The target is a transmembrane protein from Alphaproteobacteria, and this sequence may be just one domain of it: MTIMSFPESQLWDLINDGRDRMSLEQRRLWDAICVPPQEWTLATFGSFWVVAMIGSYVIYYNHLEDGFARSHWNQLGVIDRYGSEQSELEDEVQRQISRIAIGYDPGPHSGPPIAGEY

The starting design is a helical minibinder of 93 residues: SRKERLLALQREFISIVKKHATPEDEEAIEKLEKILEEVKEHKGDVSKEYVIMEMLGVLQKHAKRAKKLIKILEERSKSEELKIFVKAFIAQQ

Here is the predicted structure of the unmutated complex.
């Protein structure tokens, strides 16, 4: 039995629908990190569509769980973690926003202060 | 829906097991059906992989010929998800 790819047209429907649900902040990050969909492999689970890369993370569609997930990666074309989160695309983008905010400045004064704009 | 798809995977799993089980496997089958009922009653979504791995664990703990039944599941399952999850379970053993 050959390994079947999840249909790219259905993937684009999911991507487009997800982007439509995004806030302005989410969409700005998404547009900065998205990549042309490409299939990467994950151990015994097969191939999944990677749709975004940011640093050492990828966002991919896990069609076995009918949702998006994220993973660290160390080798191009290889997904390291089976993600069963069943996330919407905008939720995975939001997780990256939150991770970046915590990683840079965990306090309520994250980012450069502008007088009167807290 | 994800839930309807998961229930379909569980029904296929149980159907294959019932066709190849012996009377000594009745306890295992009852536990598998219990898991299916818990998924039906559960509010919200749950991972397909998590549930199928739990069901494979039930076979491993309670079925007389667990290894044979699990191999039959790998061979006879028609659902992509089920076949892949069973293969992954076997590889992890």

The site consists mostly of target loops, along with strand residues such as F45 and D66. It offers a hydrophobic patch around F45 and L64 and a polar, acidic region that includes E65, D66 and E85 to E88. At the start, binder helix 5 lies on the hydrophobic patch, while helix 1, the beginning of helix 3 and the loop before it meet the polar region. All complexes described here are computer models, and every binding outcome is a prediction drawn from them, not a measurement. Each step makes one mutation in the parent sequence, the best design up to that point.

Step 1. What happens with E to K at position 49, in helix 3?

Result: Computed binding goes up, and K49 enters the parent sequence. Like the glutamate, the lysine rests against target F45 and Y82 and hydrogen bonds through its backbone to target E65. Elsewhere, binder R2 gains a salt bridge to target E88, and binder R5 gains one to target D66. Replacing a negative charge with a positive one probably suits this acidic surface.

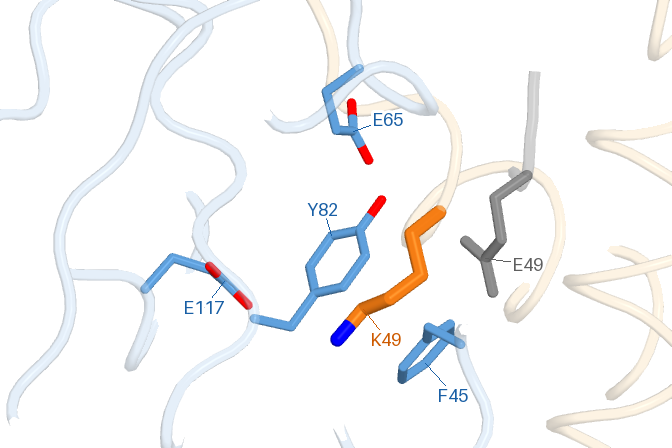
E to K at position 49, with the old side chain in gray, the new one in orange, and target F45, E65, Y82 and E117 in blue. Dashes in these pictures mark polar contacts in a single prediction; some don't hold up in repeat predictions, and the text doesn't count them.

Step 2. How does K to L at position 48, in helix 3, fare?

Result: The mutation is computed to be strongly unfavorable and is dropped. Binder K48 forms a salt bridge with target D66, hydrogen bonds to the backbone of target L64, and bonds through its own backbone to target E65. The leucine variant cannot be placed reliably on the target, plausibly because its side chain supplies neither charge nor hydrogen bonds.

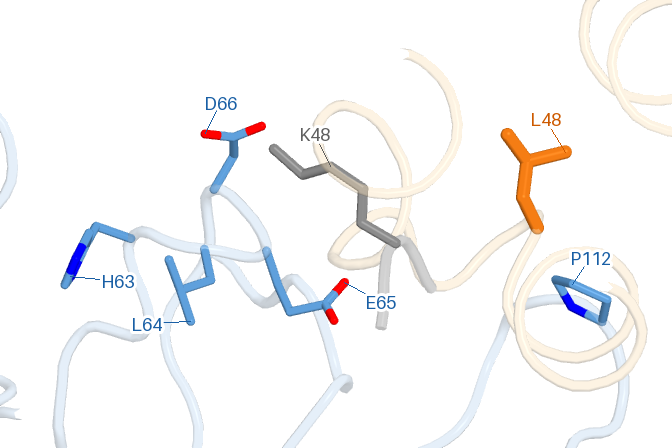
K to L at position 48, overlaid on the parent's pose, with target H63, L64, E65, D66 and P112.

Step 3. What follows from A to L at position 91, in helix 5?

Result: Computed binding is essentially unchanged, so A91 stays. Alanine only grazes target T44, whereas leucine packs against it, but the closer contact brings no evident benefit.

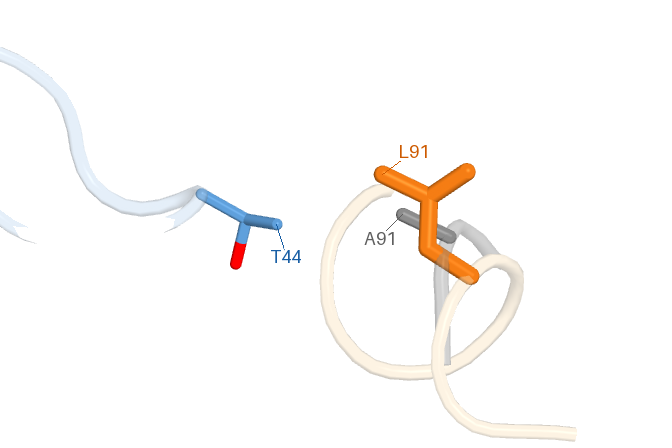
A to L at position 91, with target T44.

Step 4. What is the effect of F to R at position 85, in helix 5?

Result: Computed binding goes down sharply, and the parent sequence keeps F85. The phenylalanine nestles against target F45 and L64, while the arginine variant has no dependable modeled position. A charged group is probably a poor match for these nonpolar side chains.

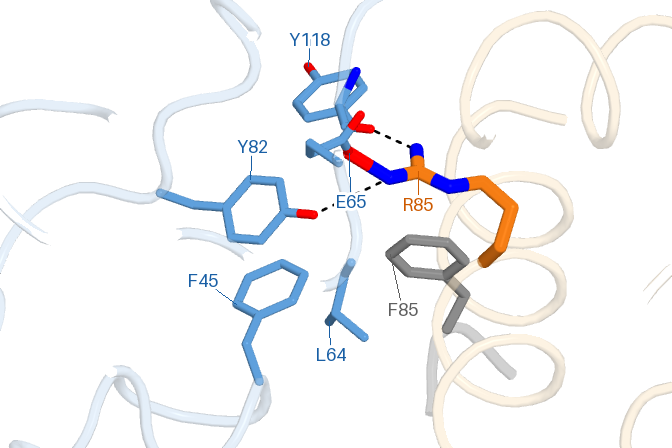
F to R at position 85, with target F45, L64, E65, Y82 and Y118.

Step 5. How does F to E at position 85 fare?

Result: This too is computed to be highly unfavorable and is discarded. Without the ring that covers target F45 and L64, the model again finds no convincing placement. Since both charges fare badly, the likely need here is hydrophobic packing.

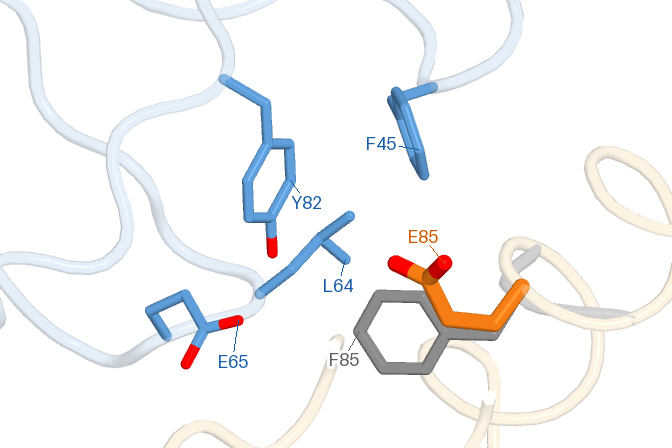
F to E at position 85, overlaid on the parent's pose, with target F45, L64, E65 and Y82.

Step 6. What happens with E to F at position 81, in helix 5?

Result: Computed binding goes down, so E81 remains. Glutamate lies against target L64, and phenylalanine reaches target H63 as well. The added contact does not explain the decline, though the rigid ring may be too bulky for this spot.

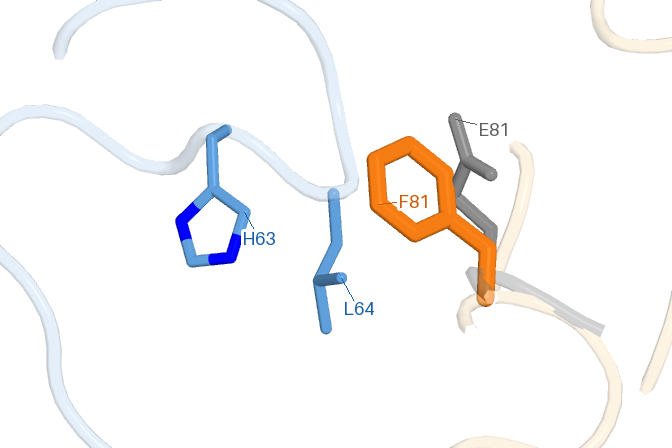
E to F at position 81, with target H63 and L64.

Step 7. What follows from D to K at position 45, in the loop before helix 3?

Result: The mutation is computed to be favorable, and K45 joins K49 in the parent sequence. Aspartate scarcely reaches target Q86, but lysine hydrogen bonds to the backbone of target E85 and Q86. Its length and its ability to donate hydrogen bonds probably help, as may its positive charge beside an acidic loop.

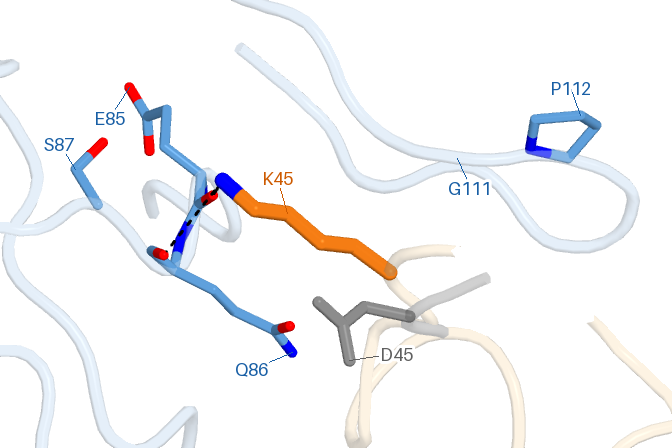
D to K at position 45, with target E85, Q86, S87, G111 and P112.

Step 8. What is the effect of R to K at position 5, in helix 1?

Result: Computed binding holds steady, and R5 is retained. Lysine preserves the salt bridge to target D66 but not arginine's packing against it, while binder M53 gains contact with target F45. Either positive side chain appears to serve.

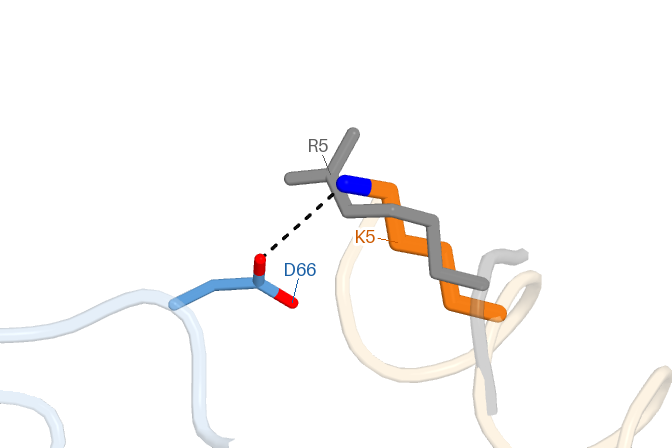
R to K at position 5, with target D66.

Step 9. How does V to Y at position 51, in helix 3, fare?

Result: The mutation is computed to be unfavorable and is left out. Valine brushes target I114, whereas tyrosine finds no lasting partner. Binder M53 gains packing with target F45, but binder R2 loses its salt bridge to target E88, suggesting that the large ring shifts how the binder sits.

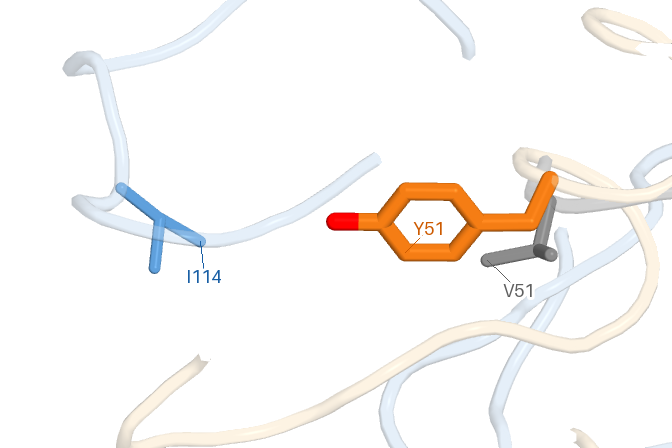
V to Y at position 51, with target I114.

Step 10. What happens with Y to T at position 50, in helix 3?

Result: The mutation is computed to be neutral, so Y50 stays. Tyrosine has no consistent contact with the target, and the smaller threonine settles against target P113 without any clear gain.

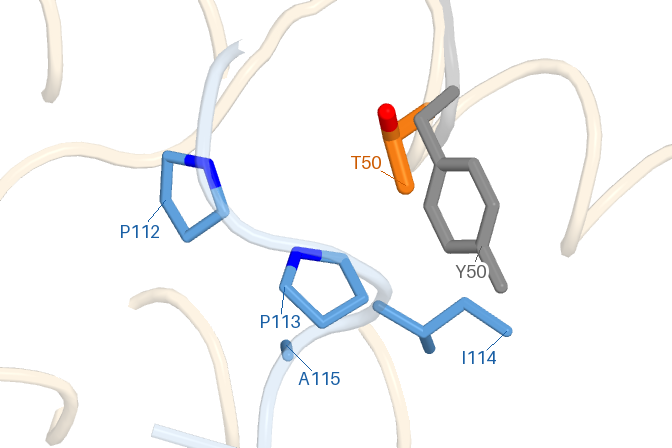
Y to T at position 50, with target P112, P113, I114 and A115.

Step 11. What follows from S to H at position 47, in the loop before helix 3?

Result: Computed binding goes down steeply, and S47 is kept. Serine hydrogen bonds to target E65. Histidine instead bonds to the backbone of target S84 and leans on target S84 and E117. Although binder A91 gains contact with target T44, binder R2 loses its salt bridge to target E88 and binder K45 loses its bond to the target Q86 backbone. The larger side chain seems to disturb a whole polar network.

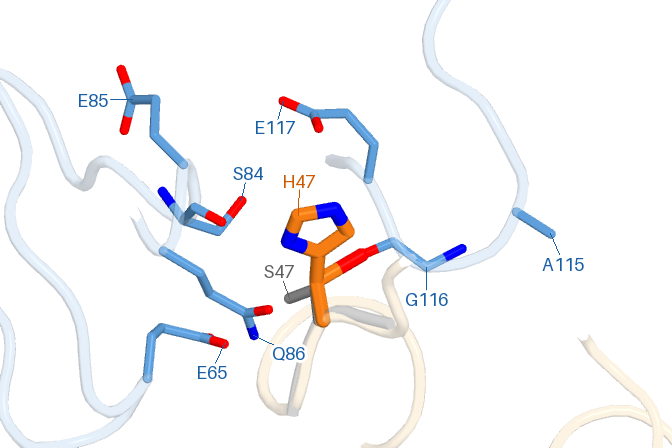
S to H at position 47, with target residues including E65, S84, Q86 and E117.

Step 12. What is the effect of E to V at position 81, in helix 5?

Result: Computed binding stays about level, leaving the parent sequence as it is. Valine keeps the packing against target L64 and removes a negative charge near target D66, and binder M53 gains contact with target F45. That repulsion apparently costs little. The tolerance of valine also suggests that phenylalanine's problem here is size or shape.

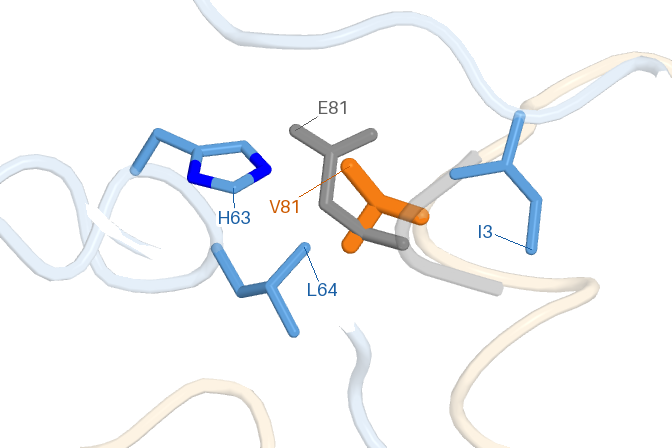
E to V at position 81, with target I3, H63 and L64.

Step 13. How does A to I at position 91, in helix 5, fare?

Result: There is no real change in computed binding, and the mutation is not adopted. Like leucine, isoleucine turns alanine's faint touch on target T44 into packing, which seems to add little.

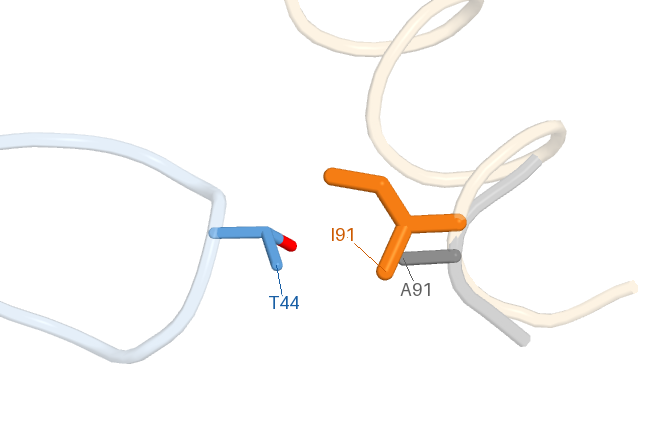
A to I at position 91, with target T44.

Step 14. What happens with E to P at position 80, in helix 5?

Result: This is computed to be neutral, so E80 stays. Glutamate rests on target I3, which proline only skims. Proline often disrupts helices, but may be tolerated here because it falls near the start of one.

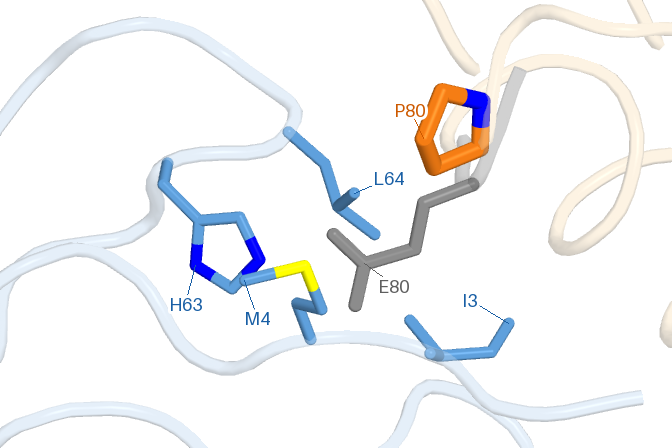
E to P at position 80, with target I3, M4, H63 and L64.

Step 15. What follows from E to T at position 80?

Result: Computed binding is again much the same, and E80 remains. Threonine also gives up most of the contact with target I3, while binder K83 comes to lie against target M1. Together, the mutations at position 80 suggest that its packing is dispensable.

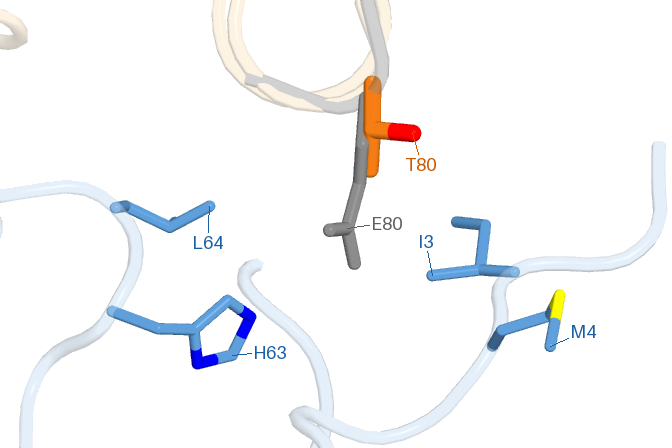
E to T at position 80, with target I3, M4, H63 and L64.

Step 16. What is the effect of E to Y at position 54, in helix 3?

Result: Computed binding goes down, and the mutation is set aside. Glutamate makes a glancing contact with target I114, and tyrosine makes no stable contact at all. So small a difference does not readily explain the outcome.

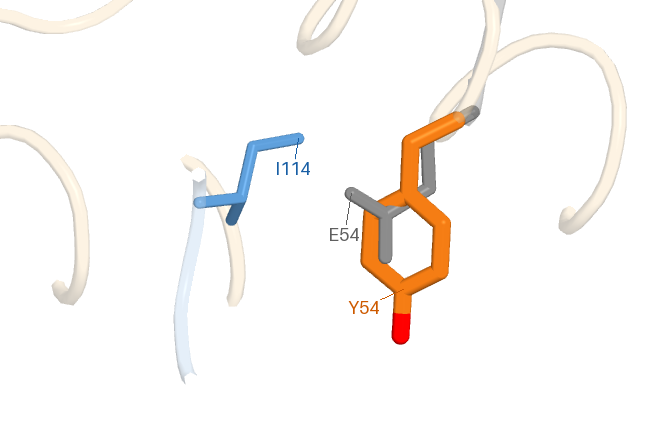
E to Y at position 54, with target I114.

Step 17. How does R to L at position 2, in helix 1, fare?

Result: The mutation is computed to be unfavorable, so R2 is retained. Leucine still packs against target D66 and Q86, but loses arginine's hydrogen bonds to their backbones and its salt bridge to target E88. New packing between binder M53 and target F45 apparently cannot make up for these polar interactions.

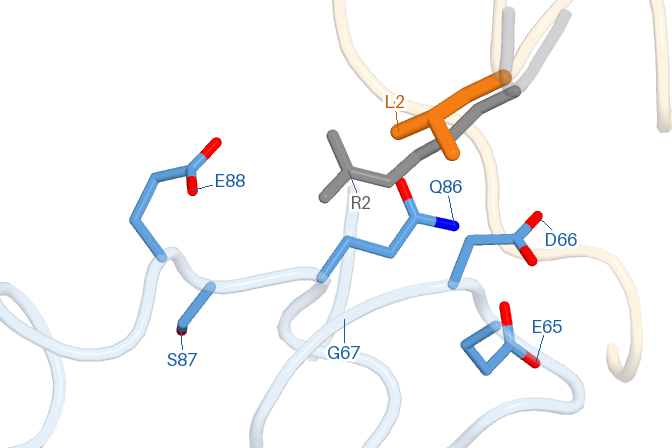
R to L at position 2, with target E65, D66, G67, Q86, S87 and E88.

Step 18. What happens with E to Q at position 54, in helix 3?

Result: Computed binding hardly moves, and E54 stays. Glutamine trades a light touch on target I114 for packing against target Y118. Because glutamine also removes the negative charge, charge loss alone is unlikely to account for tyrosine's poorer result here.

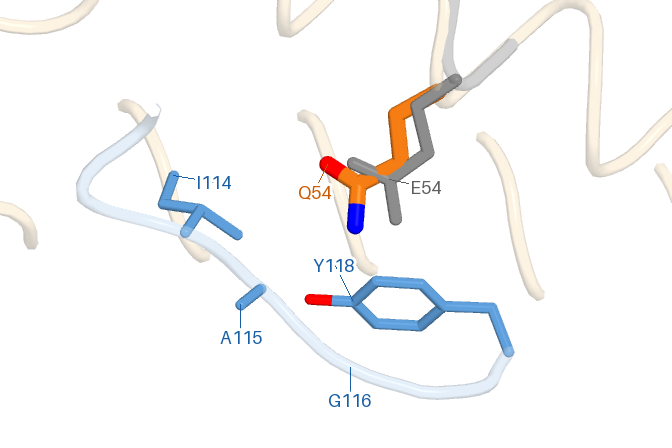
E to Q at position 54, with target I114, A115, G116 and Y118.

Step 19. What follows from K to E at position 67, in helix 4?

Result: The mutation is computed to be neutral and is not carried forward. Neither side chain engages the target consistently, so this charge reversal is probably too far from the interface to matter.

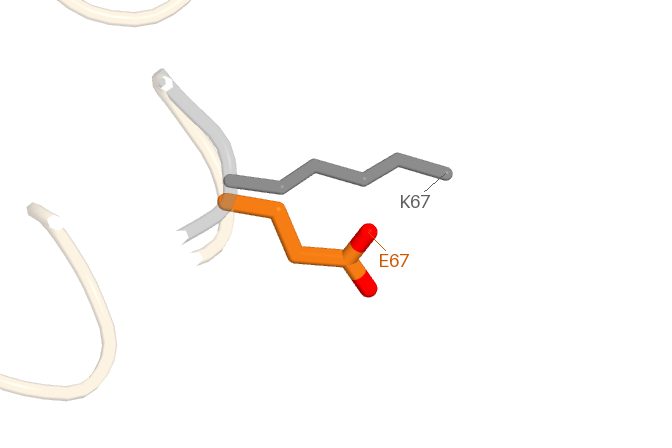
K to E at position 67, with no target residue near enough to be drawn.

The best design overall carries E to K at position 49 and D to K at position 45. Its computed binding is far better than that of the starting design, and its interface is predicted with confidence.

Its sequence is: SRKERLLALQREFISIVKKHATPEDEEAIEKLEKILEEVKEHKGKVSKKYVIMEMLGVLQKHAKRAKKLIKILEERSKSEELKIFVKAFIAQQ

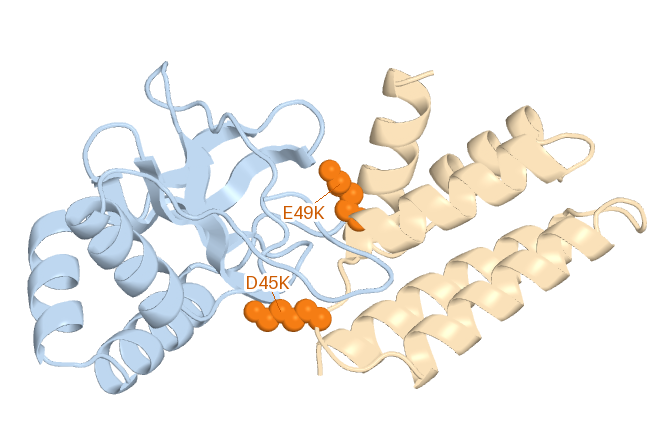
The whole final complex, with the target in pale blue, the binder in pale orange, and the side chains that differ from the start as orange spheres.

Against this target, the predictions favor positive, hydrogen-bonding side chains facing the acidic region. Binder R2 pairs with target E88 and bonds to nearby target backbone, binder K48 and R5 pair with target D66, and binder K45 reaches the backbone of target E85 and Q86. Lysine serves about as well as arginine at position 5 and is preferred over glutamate at position 49. Within this network, the small binder S47 bonds to target E65, and the backbones of binder V46, K48 and K49 add hydrogen bonds of their own.

The predictions also favor hydrophobic cover for target F45 and L64, supplied by binder F85 together with I84 and A88, although only F85 is tested among these. They disfavor a charge at binder position 85, leucine in place of R2 or K48, and the bulky rings tried at positions 47, 51, 54 and 81. The mutations tried at positions 50, 67, 80 and 91 make little difference, and extra packing alone is no assurance of better computed binding.